# Substitutions in a minibinder against a nuclear transport factor 2 family protein

The target is a nuclear transport factor 2 family protein from Roseobacteraceae.

Target sequence: MTATLKDVIAEKSRQFEADFAAGDVAALVEGYYTADPVVIGQGIGTFTGPDGASAYFLGAVQDMKTAQLSTTSVQHEGSSAIETGRVVLTPRAGGAGDIHLAYVVVWQNGEDGWKVHMDYFMPAAA

Starting binder: MESRENRKDIYRKAFRILLELNRQVLAEARDAAAGGEASPEDLERMLRQMEETMDEFYRVFFPD

This is the structural model for those sequences.
Amino acid sequence: MTATLKDVIAEKSRQFEADFAAGDVAALVEGYYTADPVVIGQGIGTFTGPDGASAYFLGAVQDMKTAQLSTTSVQHEGSSAIETGRVVLTPRAGGAGDIHLAYVVVWQNGEDGWKVHMDYFMPAAA
Amino acid sequence: MESRENRKDIYRKAFRILLELNRQVLAEARDAAAGGEASPEDLERMLRQMEETMDEFYRVFFPD
């Protein structure tokens, strides 16, 4: 039985959320991203490769308690896909409200299954 | 080769989608500013950050 791409993405998103909440950056990066990812945070920076992605997420999990991902759309293109969606980040520090992001990610289906090669996220309104 | 060009095609589509999403985010920010919730300086910073980051995306995925 073959899961749909939307089902695969949903499962990957739930695993990302669990790894993020656990602060397990190594598992997060290995499980979610390809071997040579590009993570682009609008207004933050560009983080390339597994070391770059790890550097970004090490900081993120120190400041944020949880991340919640919601898929808006998926465009399947052969062995690639473009997903758009939203992220709600809950800060560890009290008093600040949740942070809302929009994202566009490019998924690639390789030897290790579907993983994200490009991740571009930006601020968004609640 | 076709493989390299196909890779660029997916990133061209991603870039177009990013432009549309950025337009939506800007529209929401302008509406908030019209209600007095955001300063002109905040909007200008957002625009500058959007432009700089989209330029970076282009440099990474369409070098030359």
């Amino acid at each position: 039985m073959t899961a749909t791409l939307k089902d695969v993405i949903a499962e990957k998103s739930r695993q990302f959320e669990a790894d993020f909440a656990a602060g397990d950056v190594a598992a997060l990066v290995e499980g979610y991203y390809t071997a040579d990812p590009v993570v682009i945070g609008q207004g933050i920076g560009t983080f390339t490769g597994p070391d770059g992605a790890s550097a970004y997420f090490l900081g993120a999990v120190q400041d944020m308690k949880t991340a919640q991902l919601s898929t808006t759309s998926v465009q399947h293109e052969g062995s690639s896909a473009i997903e758009t969606g939203r992220v709600v980040l809950t800060p560890r520090a009290g008093g600040a409200g949740d942070i809302h992001l929009a994202y566009v990610v490019v998924w690639q289906n390789g030897e290790d299954g579907w993983k994200v090669h490009m991740d571009y996220f930006m601020p968004a309104a609640a | 080769m076709e493989s390299r060009e196909n890779r660029k095609d997916i990133y061209r589509k991603a870039f177009r989608i990013l432009l549309e999403l950025n337009r939506q985010v800007l529209a929401e920010a302008r509406d908030a500013a019209a209600g007095g919730e955001a300063s002109p300086e905040d909007l200008e910073r957002m625009l500058r950050q959007m432009e700089e980051t989209m330029d970076e995306f282009y440099r990474v995925f369409f070098p030359d």

Nothing here is measured: every structure and every effect on binding is a computed prediction.

## Leu21Tyr and Thr53Glu

For the Leu21Tyr/Thr53Glu variant, binding to the target probably deteriorates. On the binder's first helix, Tyr21 keeps leucine's contact with target Met122, adds Ala102 and hydrogen-bonds to the Pro123 backbone. On the second helix, Glu53 gains a hydrogen bond to the backbone of target Gly43. However, binder Gln49, Met50 and Phe57 all lose contacts, so the larger side chains may cost more in fit than they add.

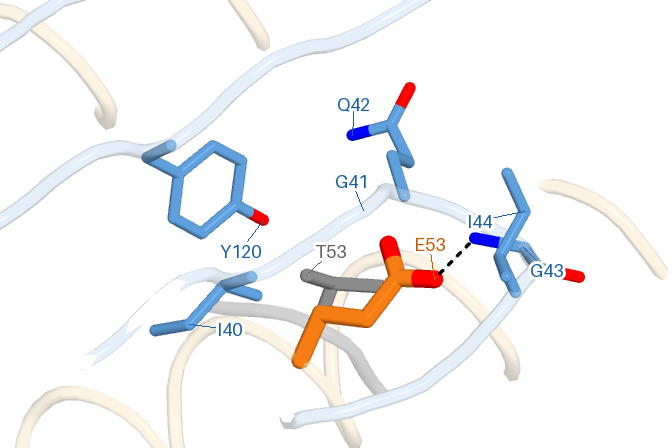
Thr53Glu near target Gln42, Gly43 and Tyr120, with the old side chain gray, the new one orange and target residues blue. In every panel, a dashed line is a polar contact in that particular model; the text goes by what most predictions agree on, which may be fewer bonds.

## Ala14Leu and Glu28Lys

Compared with the parent sequence, still the starting binder, the candidate carrying Ala14Leu and Glu28Lys shows a large predicted loss of affinity. Binder Ala14 originally grazes target Ile82, Val104, Val106 and Met118, while Glu28 only brushes Ala125. The candidate cannot be placed reliably on the target, so crowding by leucine is only a plausible guess.

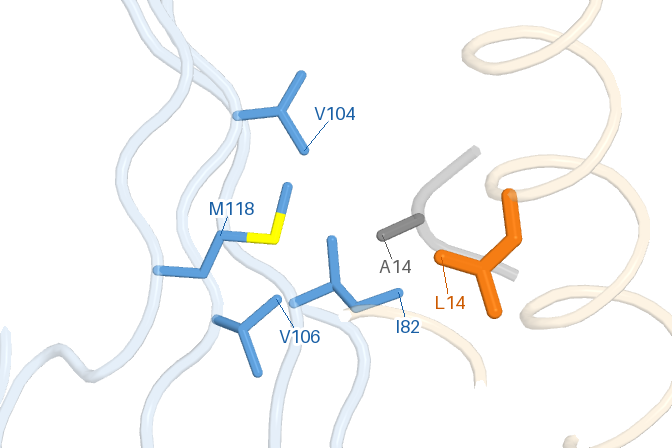
Ala14Leu with target Ile82, Val104, Val106 and Met118.

## Leu18Tyr and Phe61Met

Leu18Tyr with Phe61Met likely disfavors complex formation. Binder Leu18 rests against target Val104 and Tyr120, but tyrosine keeps only Tyr120. Binder Met61 retains target Met118 while giving up phenylalanine's contact with Val38. Both replacements seem to match these largely nonpolar surfaces less well.

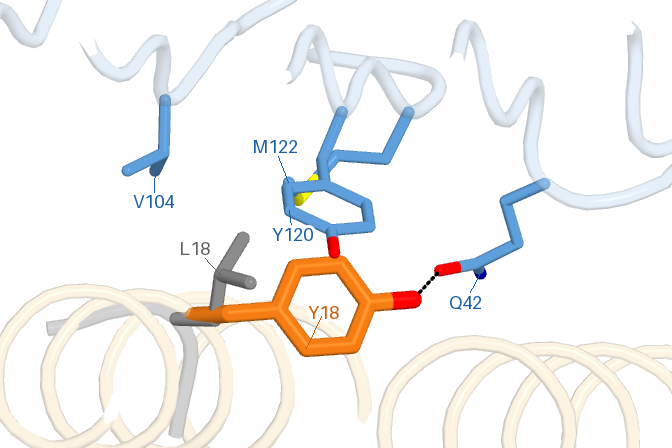
Leu18Tyr beside target Gln42, Val104, Tyr120 and Met122.

## Phe57Tyr and Phe61Ser

It seems that Phe57Tyr and Phe61Ser together are unfavorable to predicted binding. Binder Phe57 spans target Ile40, Met118 and Tyr120, whereas tyrosine holds only Met118. Ser61 loses target Val38 and hardly reaches Met118. A small polar side chain probably cannot replace the ring's hydrophobic coverage.

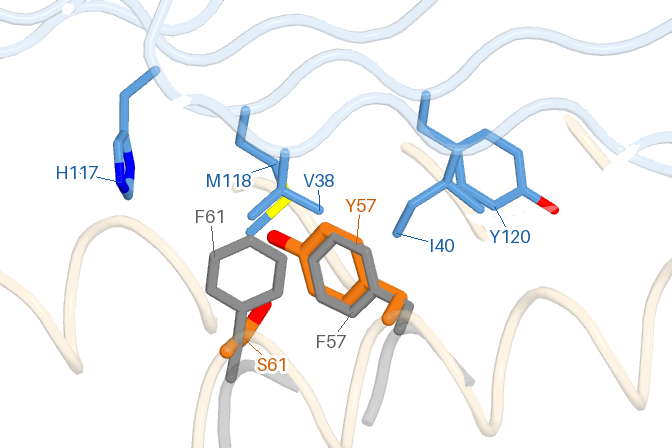
Phe57Tyr and Phe61Ser near target Val38, Ile40, Met118 and Tyr120.

## Leu18Val and Met50Gln

With Leu18Val and Met50Gln, binding probably improves, and this candidate becomes the parent sequence. Binder Val18 meets target Val104 and Tyr120 just as leucine does, and Gln50 takes over methionine's contact with target Gln42. A polar neighbor may suit that glutamine, but the unchanged contacts do not explain the gain.

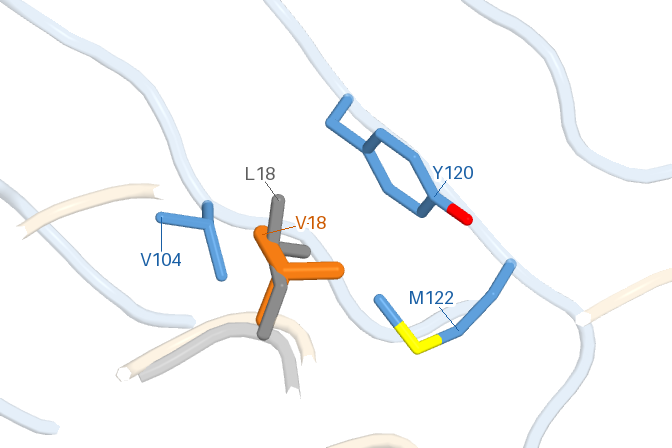
Leu18Val beside target Val104, Tyr120 and Met122.

## Tyr11Phe and Ala14Ile

Relative to the new parent sequence, the binder carrying Tyr11Phe and Ala14Ile shows a steep drop in predicted affinity. Binder Tyr11 lies against target Val106, His117 and Met118 and hydrogen-bonds to Gln108 and His117. Phe11 holds none of these consistently. Ile14 presses on target Ile82, Val106 and Met118, and, like the earlier leucine, may take up too much room.

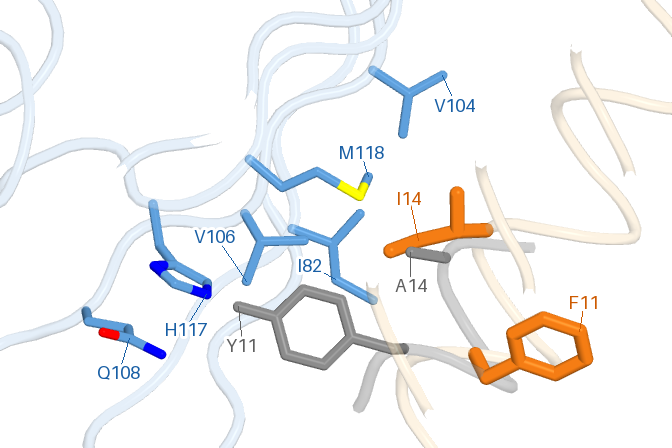
Tyr11Phe and Ala14Ile near target Ile82, Val106, Gln108, His117 and Met118.

## Ile10Arg and Phe57Glu

Ile10Arg plus Phe57Glu likely disfavors complex formation strongly. In the parent sequence, binder Ile10 nestles among target Glu77, Ser80, Ile82 and Val106, and Phe57 covers Ile40, Met118 and Tyr120. No dependable bound arrangement emerges for this candidate. Burying charge in two hydrophobic patches would be costly, even with target Glu77 near the arginine.

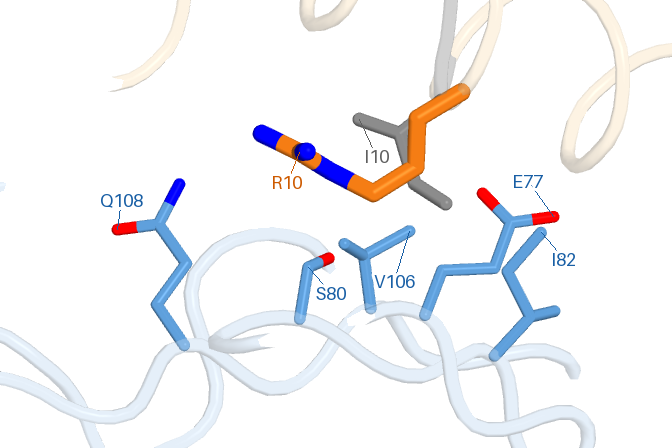
Ile10Arg with target Glu77, Ser80, Ile82 and Val106.

## Tyr11Met and Val25Ala

Tyr11Met and Val25Ala, placed in the parent sequence, seem roughly inconsequential for predicted binding, and are not kept. Binder Met11 lacks tyrosine's hydrogen bonds but still reaches target Val106 and Met118. Ala25 gives up only valine's faint contact with target Met122 and Pro123. Nonpolar contact at position 11 may therefore matter more than the hydrogen bonds.

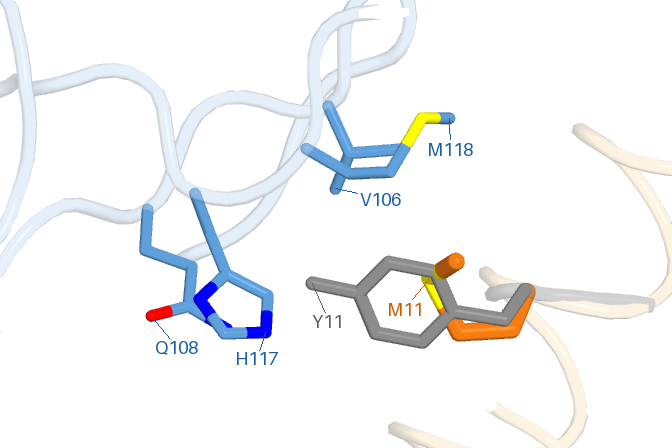
Tyr11Met beside target Val106, Gln108, His117 and Met118.

## Glu56Pro and Phe57Ile

For the Glu56Pro/Phe57Ile variant, binding probably deteriorates sharply. Binder Pro56 only skims target Thr46, where glutamate sits firmly, and Ile57 keeps Ile40 and Tyr120 but loses Met118. Binder Met54 and Phe61 also shed contacts. Proline lacks the backbone NH that a helix uses for hydrogen bonding, so it may distort this stretch.

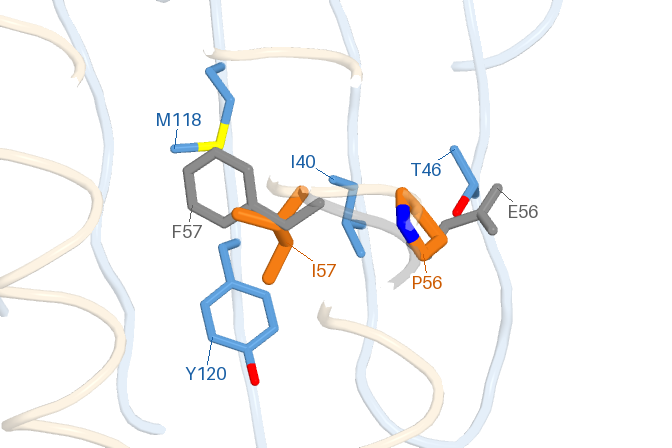
Glu56Pro and Phe57Ile near target Ile40, Thr46, Met118 and Tyr120.

## Ala29Tyr and Val60Ile

Against the parent sequence, the binder carrying Ala29Tyr and Val60Ile shows a predicted gain in affinity, and both substitutions carry forward. Binder Tyr29 lightly brushes target Pro123, Ala124 and Ala125, where alanine has no lasting contact. Ile60 stays on target Val38, perhaps covering it better with its extra carbon, and binder Gln49 picks up target Gln42. Either substitution could be responsible.

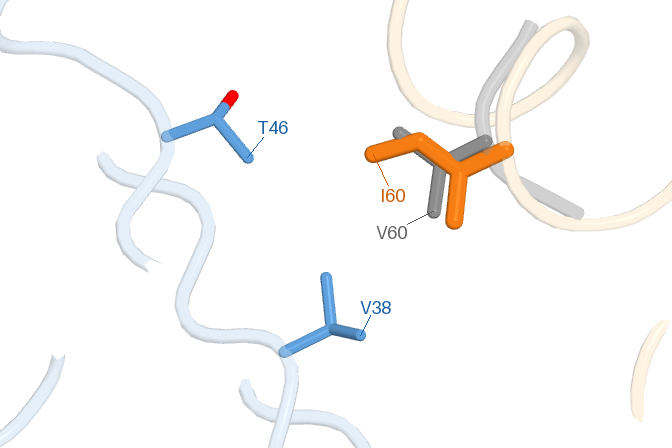
Val60Ile beside target Val38 and Thr46.

## Phe57Tyr and Phe61Ile

Combining Phe57Tyr with Phe61Ile likely disfavors complex formation by a wide margin. Binder Tyr57 keeps target Met118 and Tyr120 and adds Ile40. Phe61 in the parent sequence spans target Val38, His117 and Met118, but isoleucine merely grazes Met118. The contacts point to position 61, where hydrophobicity alone seems insufficient, though the tyrosine may contribute.

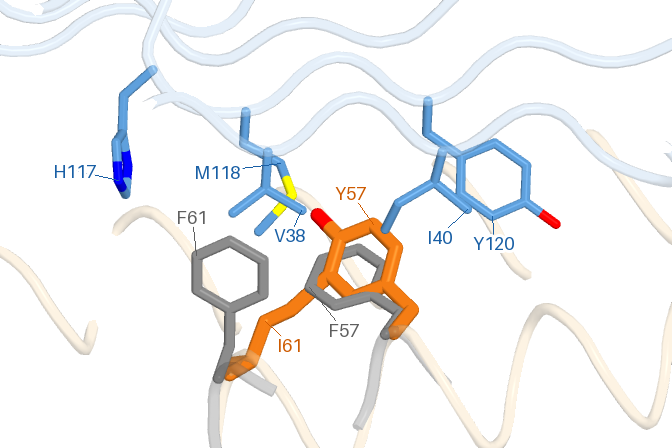
Phe57Tyr and Phe61Ile near target Val38, Ile40, His117, Met118 and Tyr120.

## Ile10Asp and Tyr11Gln

It seems that Ile10Asp and Tyr11Gln are highly unfavorable to predicted binding. Binder Asp10 trades isoleucine's packing for a hydrogen bond to target Ser80, and brings negative charge near Glu77. Gln11 loses tyrosine's hydrogen bonds and only brushes target His117. Neither covers target Val106 any longer, which probably hurts.

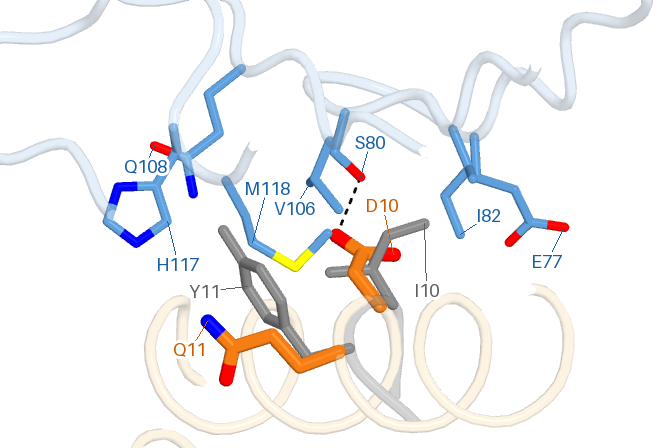
Ile10Asp and Tyr11Gln near target Glu77, Ser80, Val106 and His117.

## Met46Leu and Thr53Gly

With Met46Leu and Thr53Gly, binding probably improves, making this the new parent sequence. Both binder positions actually touch the target less: Leu46 leaves Pro123 and skims Gln42, while Gly53 gives up threonine's packing against Gln42 and Tyr120.

New hydrogen bonds appear elsewhere, from binder Asn22 to target Gln42, from the binder's Met54 backbone to target Tyr120, and from binder Glu56 to target Thr46. Glycine usually destabilizes a helix, but here it may let the surfaces settle closer. Its effect is not separated from that of Leu46.

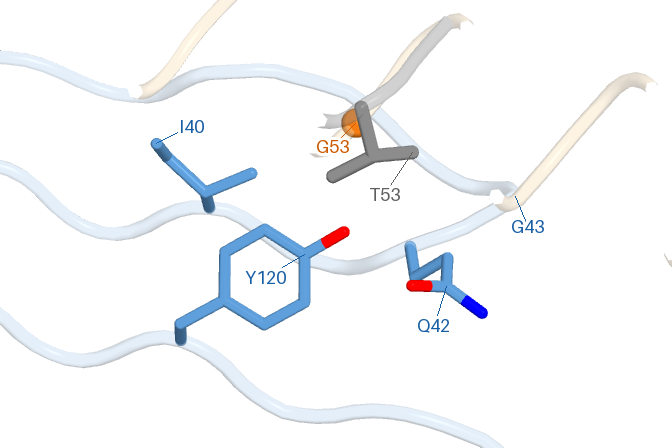
Thr53Gly beside target Ile40, Gln42, Gly43 and Tyr120.

## Met1His and Glu2Lys

Compared with the parent sequence, the binder carrying Met1His and Glu2Lys shows essentially no change in predicted affinity, so the parent stays. Binder position 1 has no persistent target contact either way, and Lys2 loses glutamate's hydrogen bond to target Ser79. That bond, made from a terminal loop, appears dispensable.

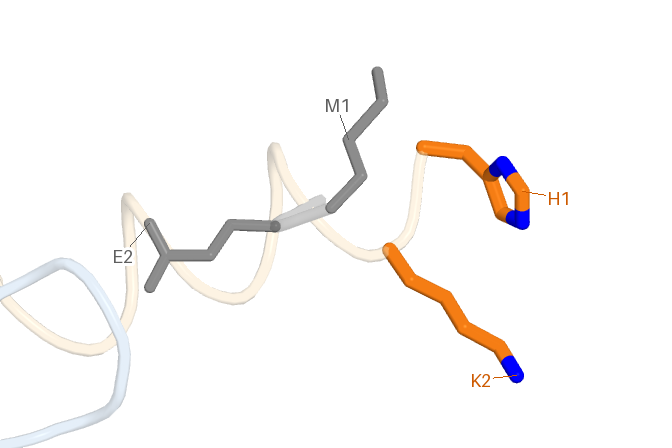
Met1His and Glu2Lys, with the old binder laid onto the new pose and no target residue close enough to draw.

## Ile10Tyr and Asn22Ile

Ile10Tyr with Asn22Ile likely disfavors complex formation markedly. Binder Tyr10 keeps isoleucine's partners, adds target Ala81 and hydrogen-bonds to the backbones of Gln75 and Ile82. Ile22 exchanges asparagine's hydrogen bond to target Gln42 for contact with Met122. Meanwhile, binder Lys13 loses its packing against target Glu77, and binder Phe57 leaves target Tyr120. The extra contacts may come at the price of a poorer overall fit.

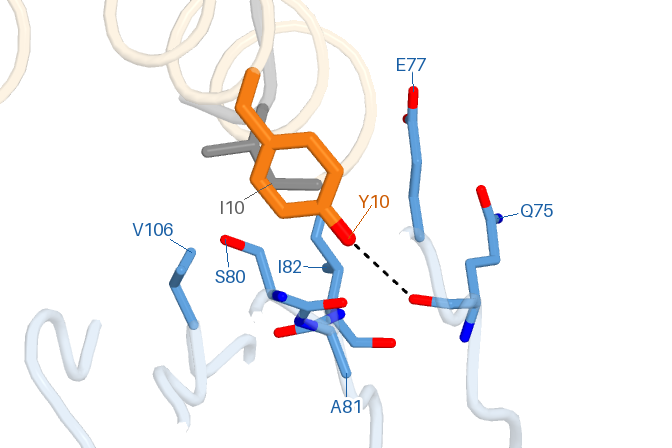
Ile10Tyr among target Gln75, Glu77, Ser80, Ala81, Ile82 and Val106.

## Tyr11Thr and Gly53Trp

In the parent sequence, Tyr11Thr and Gly53Trp appear very unfavorable to predicted binding. Binder Thr11 retains none of tyrosine's contacts. Trp53 spreads over target Ile40 and Gln42 through Gly45, but the hydrogen bonds from binder Asn22 and the Met54 backbone disappear. The bulky ring may prop the interface open.

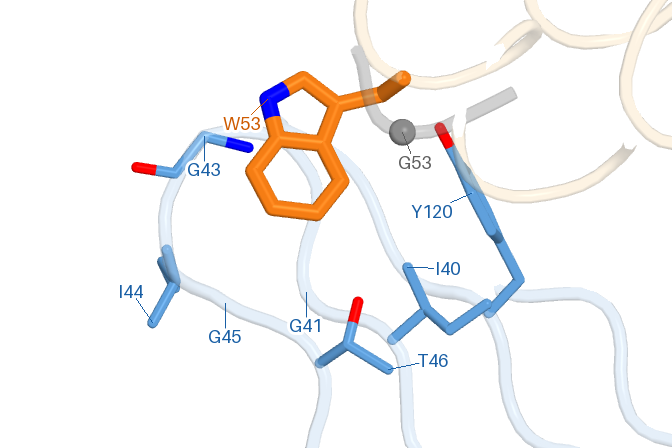
Gly53Trp beside target Ile40, Gly43, Ile44, Gly45 and Tyr120.

## Tyr11Ile and Phe61Arg

For the Tyr11Ile/Phe61Arg variant, binding probably deteriorates greatly. Of tyrosine's target partners, binder Ile11 keeps only Val106. Arg61 stays against target His117 and Met118 and hydrogen-bonds to His117, but abandons Val38. Unlike methionine, isoleucine at position 11 misses target Met118, and arginine's new bond seems poor compensation for the lost packing.

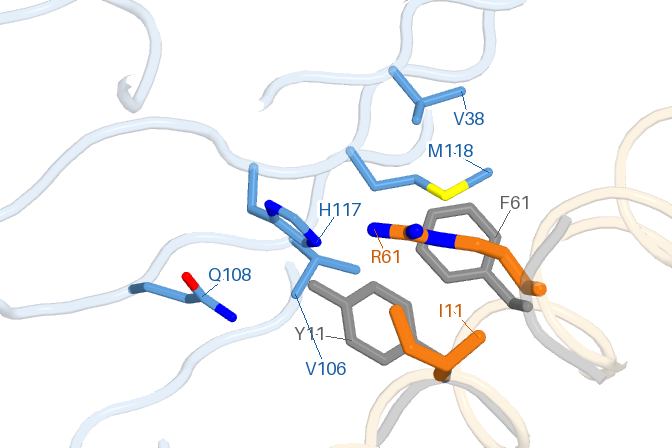
Tyr11Ile and Phe61Arg near target Val38, Val106, His117 and Met118.

## Glu2Asn and Gly53Met

Next to the parent sequence, the binder carrying Glu2Asn and Gly53Met shows a large predicted loss of affinity. Binder Asn2 drops the hydrogen bond to target Ser79, a loss tolerated earlier, so suspicion falls on position 53. Met53 fills the space by target Ile40, Gln42 and Tyr120. As with tryptophan, the hydrogen bonds from binder Asn22 and the Met54 backbone vanish, and binder Gln50 leaves target Gln42.

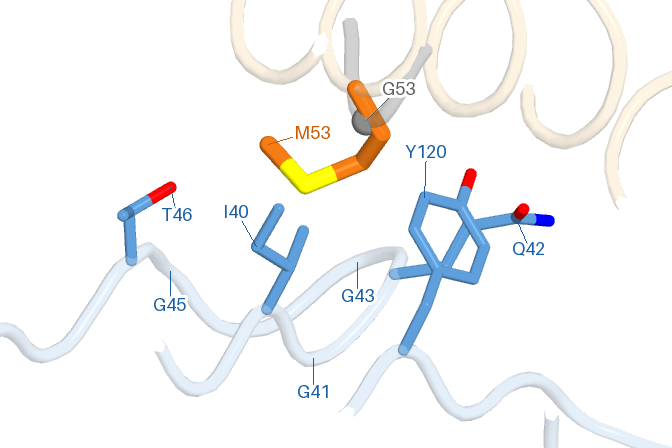
Gly53Met beside target Ile40, Gln42, Thr46 and Tyr120.

## The final sequence

The best design overall carries Leu18Val, Ala29Tyr, Met46Leu, Met50Gln, Thr53Gly and Val60Ile. It is predicted to bind far better than the starting binder, with a confidently modelled interface.

Final binder: MESRENRKDIYRKAFRIVLELNRQVLAEYRDAAAGGEASPEDLERLLRQQEEGMDEFYRIFFPD

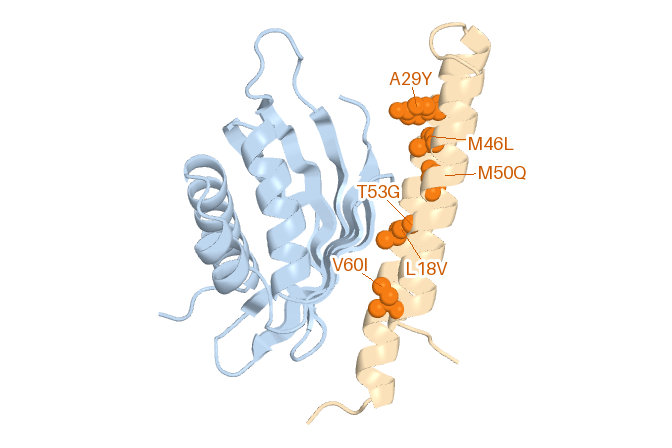
The whole final complex, with the target pale blue, the binder pale orange and side chains that differ from the start as orange spheres.

## What this target wants from a binder

The predictions favor nonpolar side chains fitted closely to the target's strands. Since the substitutions come in pairs, each single-position preference is an inference.

On the binder's first helix, Ile10 covers target Ile82 and Val106, with Lys13 forming a salt bridge to target Glu77. Position 11 suits tyrosine or methionine, which both reach target Val106 and Met118. Position 14 is best left as alanine. Binder Ile17, Val18 and Leu21 continue the hydrophobic stripe across target Ile82, Val104, Tyr120 and Met122.

On the second helix, the predictions favor phenylalanine at 57 and 61, flanking target Met118, and an aliphatic residue such as Ile60 on target Val38. Glycine at 53 appears to leave room for hydrogen bonds to target Gln42 and Tyr120, with polar binder residues Asn22 and Gln50 meeting Gln42. The binder's first two positions look tolerant.

The predictions argue against charge at binder positions 10, 57 and 61, added bulk at 10, 14, 18 and 53, short polar side chains at 11 and 61, and proline within the second helix. A new contact is worth little if it displaces those around it.